User: How does this starting nanobody sit on its target, a predicted transcriptional regulator from Hahella?

Target: MYIGKLAKLTGTTPKAIRHYEALGLLPEPQRREKYRVYSDDDVEAVTLIKQAQSLGFKLSELRKLVEGVNVSEGFPFDAAIAMVKLKRETLHEEMQAIQSLDKRLKQLQEDLQNSSCRC

Nanobody: DVQLQESGGGSVQAGGSLTLSCTASGLTRSIIRSGWYRQAPGKERELIATIWFFGLLFYKDSVQGRFIITRDNTGDNTKSTVTLQMNRLKPEDTAVYYCNTRNGSTGKDTWGQGTRVTVSS

A model of the two together, with the target as the first chain:
């Protein structure tokens, strides 16, 4: 299939697909004359990339994972587990910061309400 | 180092249902991807559905909504069974269906022997 059908099937754009290729997240496509030709394996791969992005992973993070794996050693389970763990830790830190801010706003709201009641 | 045992298949009238089963035994804890391919007479083998170790499912557009892939790992992951529920079958679904597993540590694919499915109009 050509890049237009791949983009349609995966809900992406030809530009995004070419970007994935440039990053090494997709293999170099085969060509028929001058046009890129894609397979069902490419549809699956783009779907995986979009799923990872929906979980908040950046393409730079995915590129690092693929570079560590590349070719001969198989899927890097330990590296993938570590990447997910780090993402969760970062989210927990952000949640704590948001909670602290909310507590400060709660105090401000109470202070303003008490001042307005000095009638 | 994984052995595959396929079952199911056969003949059915259009609109009917069939269930294919593929049980992997041996070093199953390293399986990163399992799925089903099919090959109709005179056509290239095509990927129809996969299930990944982290739960992602993929379906080819021609079977999406009609086929359901599931996985059941039993014991200490010494066996992994992948099932393809095929509903609302059409004559164009007639093909030999092949189970496939990918070892995540070696990247090696293992293939089943193939299971014939015939859908008559």
């Amino acid at each position: 299939m050509y890049i237009g059908k791949l983009a349609k099937l995966t809900g992406t754009t030809p530009k995004a697909i070419r970007h994935y290729e440039a990053l090494g997240l997709l293999p170099e496509p085969q060509r028929r004359e001058k046009y890129r030709v894609y397979s069902d394996d490419d549809v699956e791969a783009v779907t995986l990339i979009k799923q990872a992005q929906s979980l908040g992973f950046k393409l730079s993070e995915l590129r690092k994972l693929v570079e560590g794996v590349n070719v001969s050693e198989g899927f890097p389970f330990d590296a993938a587990i570590a990447m997910v763990k780090l993402k969760r830790e970062t989210l927990h830190e952000e949640m704590q910061a948001i909670q602290s801010l909310d507590k400060r706003l709660k105090q401000l709201q109470e202070d303003l309400q008490n001042s307005s009641c000095r009638c | 180092d994984v052995q595959l045992q396929e079952s199911g298949g056969g003949s059915v009238q259009a609109g009917g249902s069939l269930t294919l089963s593929c049980t992997a035994s041996g070093l199953t804890r390293s399986i990163i991807r399992s799925g089903w391919y099919r090959q109709a007479p005179g056509k290239e083998r095509e990927l129809i559905a996969t299930i990944w170790f982290f739960g992602l499912l993929f379906y080819k557009d021609s079977v999406q909504g009609r086929f359901i892939i599931t996985r059941d790992n039993t014991g200490d992951n010494t066996k992994s069974t992948v099932t393809l529920q095929m509903n609302r079958l059409k004559p164009e679904d007639t093909a030999v269906y092949y189970c496939n597993t990918r070892n995540g540590s070696t990247g090696k694919d293992t293939w089943g022997q193939g299971t014939r499915v015939t859908v008559s109009s």

Reply: With each chain numbered sequentially, nanobody Arg33, Thr50 and Trp52 make polar contacts with Glu44 on a target helix. CDR2 also packs against target Val43, Leu48 and Gln51, while framework Lys60 pairs with target Asp40. All three CDRs reach the target's Phe75 loop. The structures are models, and every effect on binding is an estimate untested by experiment.

User: What do the nanobody mutations Arg33→Thr and Phe58→Leu do?

Reply: Predicted binding is much weaker, with no reliable pose. Threonine cannot replace arginine's salt bridge to target Glu44, and leucine offers less surface to target Val43 and Glu44. Either could be responsible.

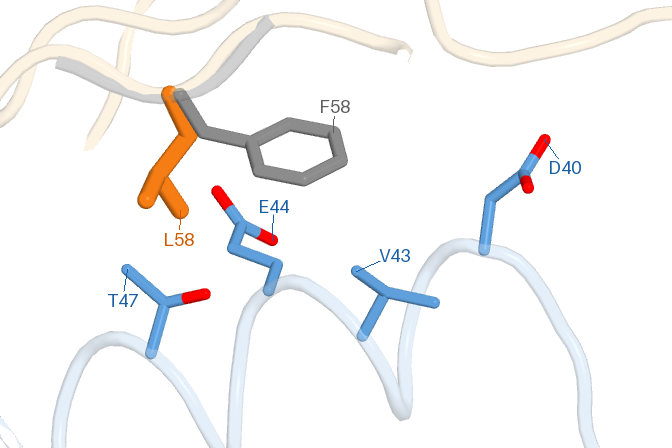
Phe58→Leu overlaid on the parent's pose near target Val43 and Glu44, with the old side chain gray, the new orange and target residues blue. Dashes in these pictures mark polar contacts in a single prediction; the description keeps to bonds found in a majority of the models.

User: And Ile32→Met with Gly104→Gln?

Reply: Computed binding goes down. Met32 loses isoleucine's contact with target Phe75. In CDR3, Gln104 rests against target Phe77 but gives up glycine's backbone hydrogen bond to Phe75, suggesting a looser grip on that loop.

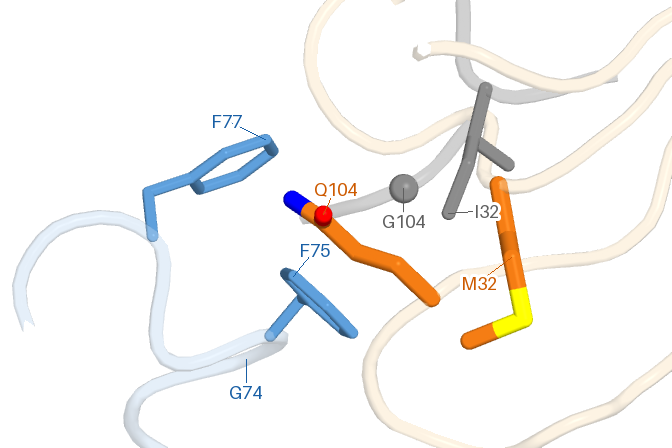
Gly104→Gln and Ile32→Met beside target Gly74, Phe75 and Phe77.

User: What about Ser30→Tyr and Ser105→Arg?

Reply: The pair is expected to enhance affinity and enters the parent sequence. Tyr30, like serine, only grazes target Phe77. Arg105 brushes more of the target loop, where its charge may suit Glu73, though no salt bridge appears. Nanobody Leu57 gains a backbone hydrogen bond to target Gln51.

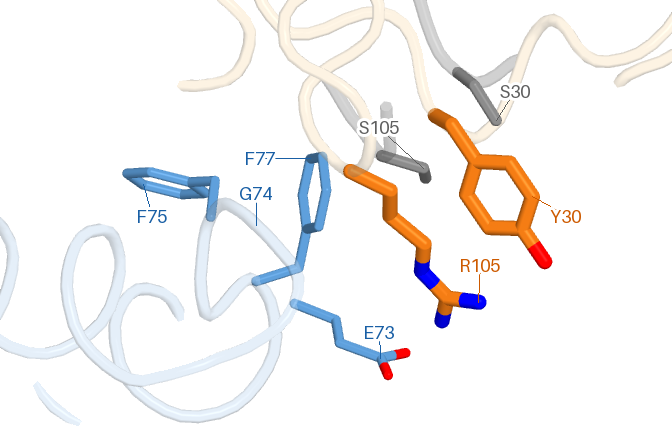
Ser105→Arg and Ser30→Tyr near target Glu73, Gly74, Phe75 and Phe77.

User: How do Phe53→Ile and Leu56→Phe fare in CDR2?

Reply: Predicted binding is stronger, and both carry forward. Position 53 lets go of target Phe75, Phe77 and Ile81, but Phe56 extends leucine's contacts with target Leu48 and Gln51 to Ala52 and Leu55. Covering that largely hydrophobic helix face plausibly outweighs the loss.

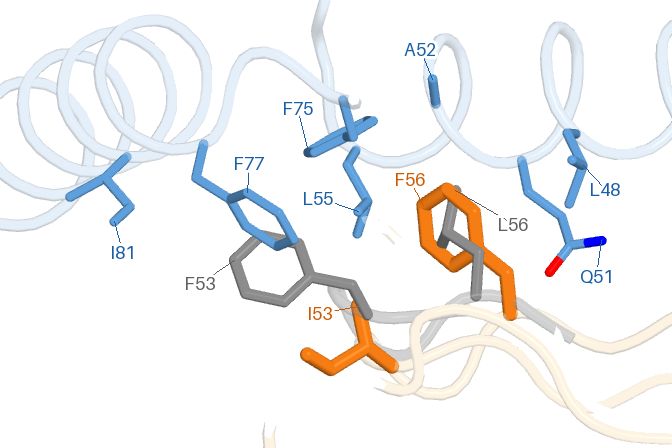
Leu56→Phe and Phe53→Ile with target Leu48, Gln51, Ala52, Leu55, Phe75 and Phe77.

User: What follows from Phe54→Gly, Phe58→Tyr and Asn103→Ser?

Reply: Computed binding goes up, so all three join the parent sequence. Gly54 gives up target Phe75, Tyr58 keeps target Val43 and Glu44 but leaves Thr47, and position 103 makes no lasting contact either way. Nanobody Ile32 regains contact with target Phe77, but the contacts don't clearly explain the gain.

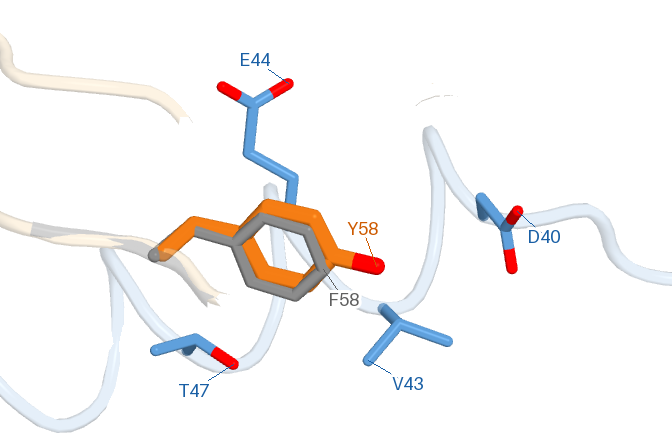
Phe58→Tyr beside target Asp40, Val43, Glu44 and Thr47.

User: And Thr28→Val, Tyr30→His and Phe56→Leu?

Reply: They are expected to reduce affinity. The CDR1 positions hardly engage the target before or after. Leu56 no longer reaches target Ala52 and Leu55, making the smaller side chain the likeliest cause.

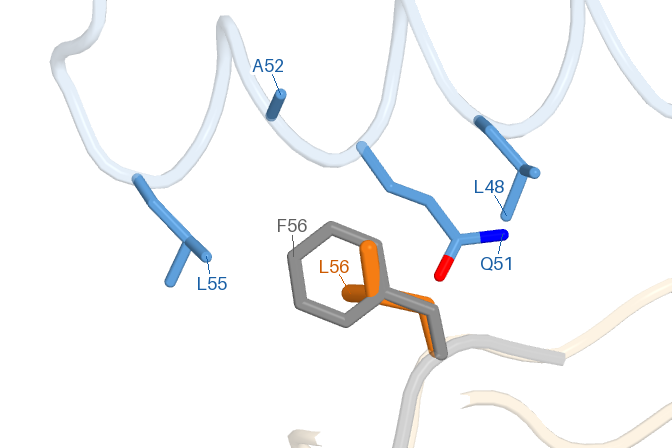
Phe56→Leu against target Leu48, Gln51, Ala52 and Leu55.

User: What happens with Thr50→Leu and Gly104→Ala?

Reply: Computed binding drops sharply, and no dependable pose emerges. Leucine lacks the hydroxyl that bonds to target Glu44, while alanine may restrict the backbone that meets target Phe75. This trial cannot separate them.

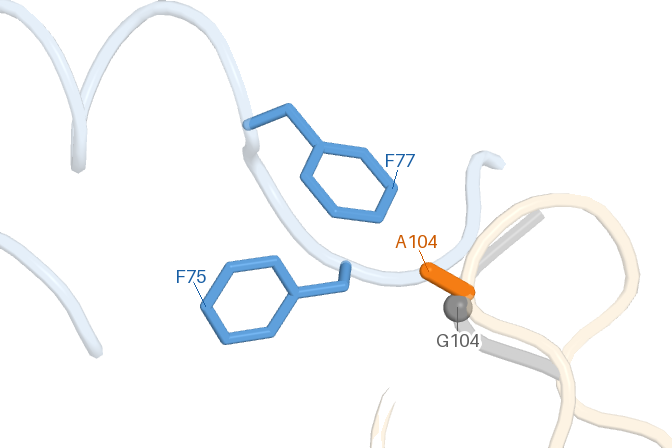
Gly104→Ala overlaid on the parent's pose near target Phe75 and Phe77.

User: How about Trp52→Arg with Gly104→Pro?

Reply: Predicted binding is weaker. Arg52 trades tryptophan's hydrogen bond and packing with target Glu44 for a salt bridge, still touching Leu48. Pro104, which has no backbone NH, loses the bond to target Phe75. Another new salt bridge, from nanobody Arg29 to target Glu73, apparently doesn't compensate.

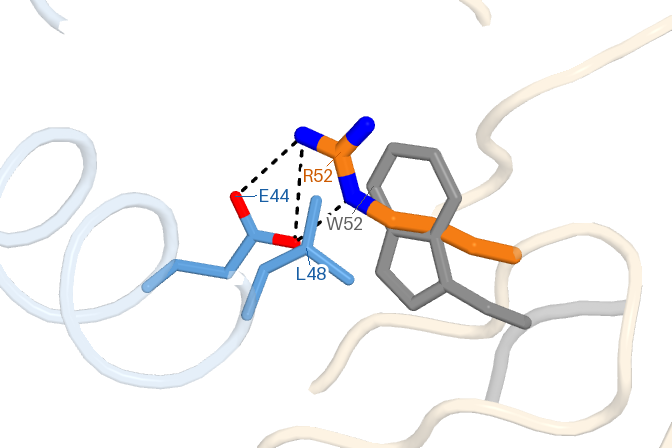
Trp52→Arg beside target Glu44 and Leu48.

User: And Trp52→Phe with Leu57→Ser?

Reply: These are expected to reduce affinity greatly, and the pose is uncertain. Phenylalanine lacks the ring NH that tryptophan offers target Glu44. Serine could in principle keep the backbone bond to target Gln51, so I suspect position 52 more.

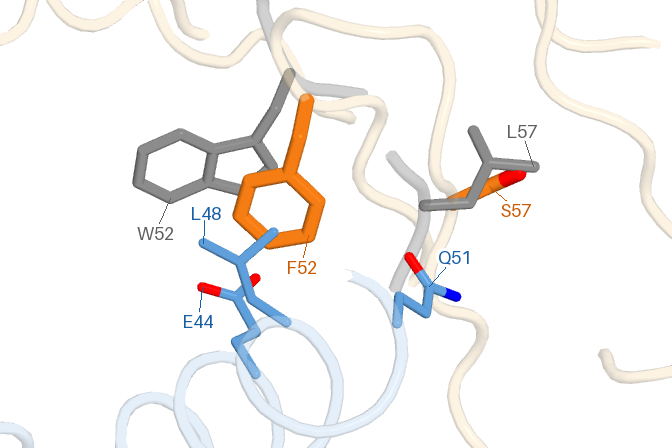
Trp52→Phe and Leu57→Ser with target Glu44, Leu48 and Gln51.

User: What do Thr50→Ser and Phe56→His do?

Reply: Computed binding goes far down. Ser50 keeps the hydrogen bond to target Glu44 but loses threonine's packing. His56 bonds to target Gln51 yet leaves Ala52 and Leu55, and nanobody Ile32 slips off target Phe75. New hydrogen bonds, here and elsewhere, seem a poor exchange for that nonpolar contact.

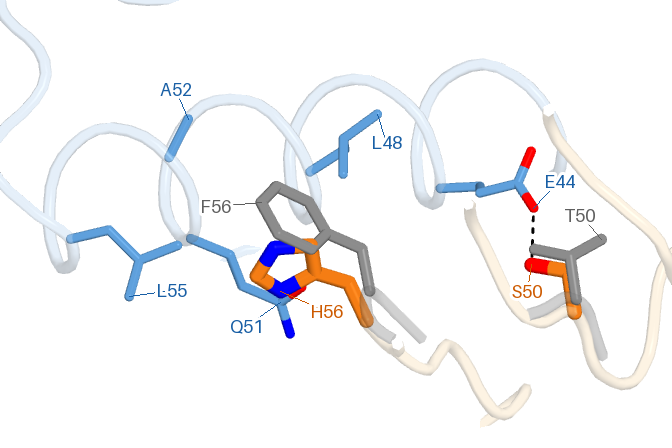
Phe56→His and Thr50→Ser with target Glu44, Leu48, Gln51, Ala52 and Leu55.

User: What about Ile32→Phe and Tyr58→Phe?

Reply: Predicted binding is weaker. Phe32 still meets target Phe75 and Phe77, and Phe58 adds target Thr47. However, the backbone bond from nanobody Gly104 to target Phe75 gives way to one from Arg105 to target Gly74. Perhaps the bulkier residue at 32 shifts the loops.

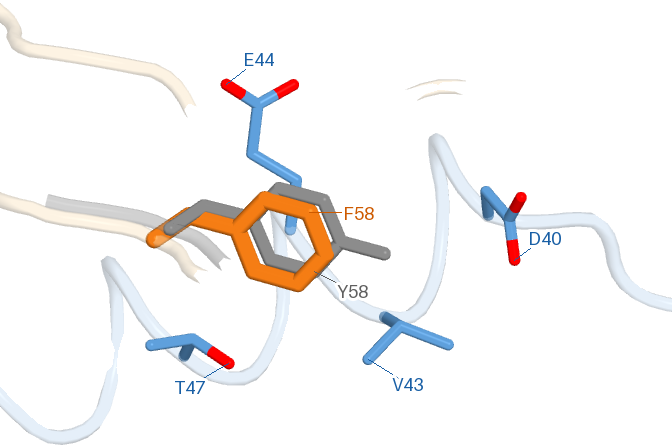
Tyr58→Phe near target Asp40, Val43, Glu44 and Thr47.

User: And Tyr58→Phe with Leu57→Ile?

Reply: Computed binding is about the same, and the parent sequence stays. Ile57 keeps the backbone bond to target Gln51, and Phe58 still covers target Val43 and Glu44. Tyrosine's hydroxyl looks dispensable, which points toward Ile32→Phe in the previous trial.

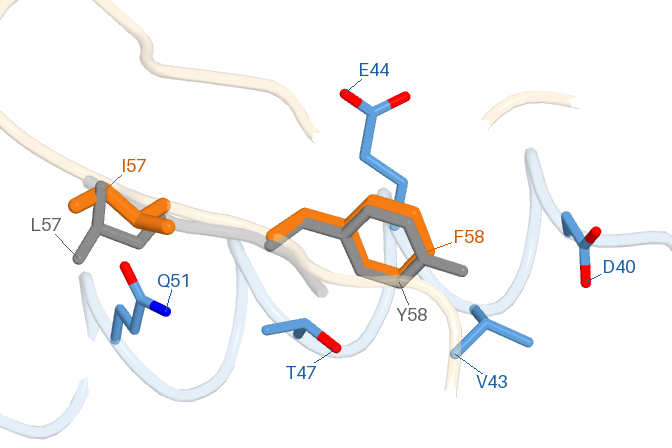
Tyr58→Phe and Leu57→Ile with target Val43, Glu44 and Gln51.

User: How do Tyr30→His, Arg33→Tyr and Arg105→Lys fare?

Reply: Predicted binding is far weaker, without a trustworthy pose. Tyr30 and Arg105 only skim the target in the parent sequence, whereas Arg33 pairs with target Glu44. Losing that charge is the likeliest explanation, consistent with the Arg33→Thr trial, though neither isolates it.

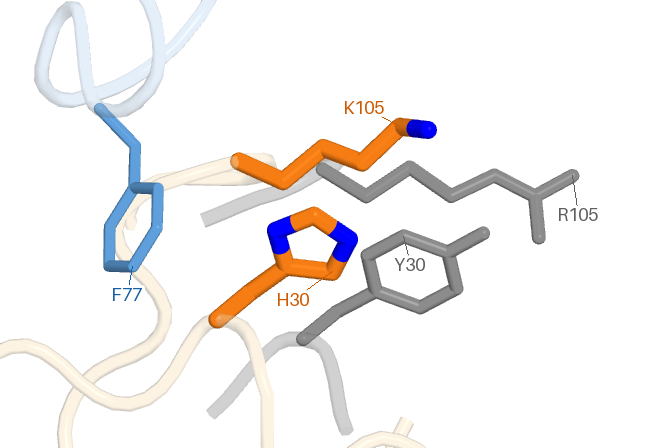
Arg105→Lys and Tyr30→His near target Phe77.

User: What comes of Leu57→His and Gly104→Phe?

Reply: A large reduction in affinity is expected. His57 retains the backbone bond to target Gln51. Phe104 lies against target Gly74, Phe75 and Phe77, but its backbone bond to Phe75 disappears, as does nanobody Ile32's contact with Phe77. A ring here may crowd out the closer fit glycine allows.

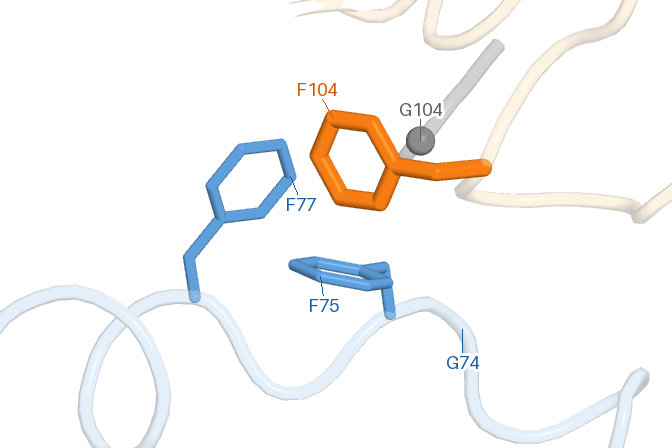
Gly104→Phe against target Gly74, Phe75 and Phe77.

User: And Phe56→Leu with Leu57→Ile?

Reply: Computed binding goes down. Ile57 preserves its bond to target Gln51, while Leu56 again falls short of target Ala52 and Leu55. Since Ile57 was tolerated alongside Phe58, losing the ring at 56 is probably responsible.

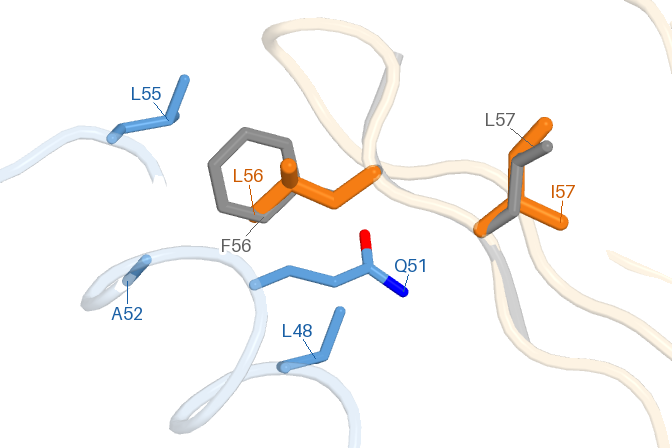
Phe56→Leu and Leu57→Ile beside target Leu48, Gln51, Ala52 and Leu55.

User: What about Phe56→Thr, Leu57→Thr and Arg105→Asp?

Reply: Predicted binding is much weaker, and the model finds no convincing pose. Thr56 is probably too small to span target Leu48 through Leu55, and Asp105 could repel target Glu73. Any contribution from Thr57 is unresolved.

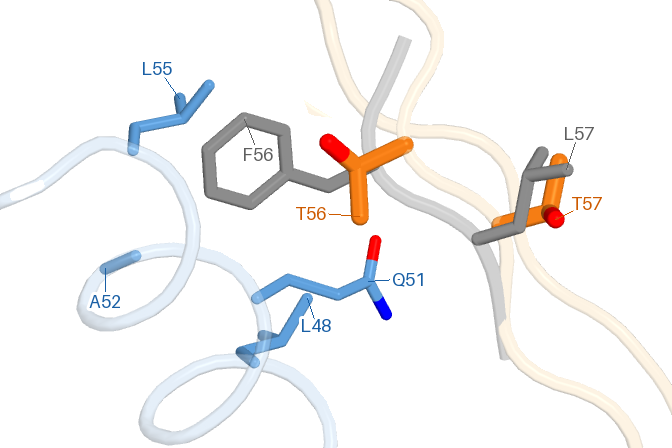
Phe56→Thr and Leu57→Thr overlaid on the parent's pose near target Leu48, Gln51, Ala52 and Leu55.

User: Which design comes out best?

Reply: The parent sequence carrying Ser30→Tyr, Phe53→Ile, Phe54→Gly, Leu56→Phe, Phe58→Tyr, Asn103→Ser and Ser105→Arg. Its interface is modeled with confidence, and predicted binding is much stronger than at the start.

Final nanobody: DVQLQESGGGSVQAGGSLTLSCTASGLTRYIIRSGWYRQAPGKERELIATIWIGGFLYYKDSVQGRFIITRDNTGDNTKSTVTLQMNRLKPEDTAVYYCNTRSGRTGKDTWGQGTRVTVSS

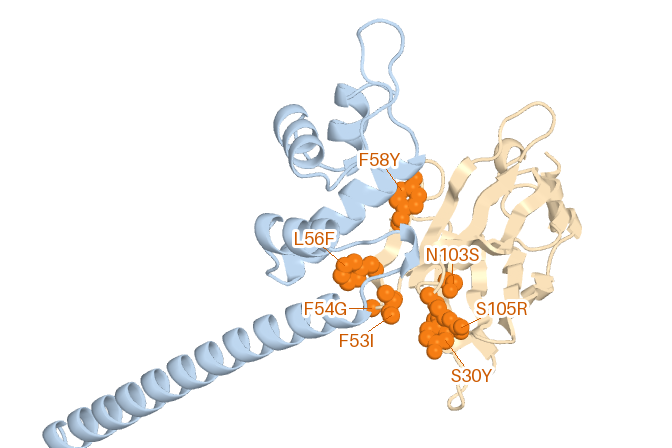
The final complex, with the target pale blue, the nanobody pale orange and side chains differing from the start as orange spheres.

User: So what does this target want from a binder?

Reply: The predictions favor surrounding target Glu44 with Arg33's positive charge and the hydrogen bonding and packing of Thr50 and Trp52. They favor a large hydrophobic ring at nanobody position 56, covering target Leu48 through Leu55, and either tyrosine or phenylalanine at 58, over target Val43. Leucine or isoleucine serves at 57, whose backbone meets target Gln51. Ile32 and Gly104 suit the target's Phe75 and Phe77, while Lys60 pairs with target Asp40 throughout the starting and final designs, though no trial changes it.

Because the mutations come in groups, these individual preferences are inferences. The predictions argue against removing Glu44's partners, putting smaller or polar residues at 56, adding a side chain at 104, or trading close packing for extra polar contacts.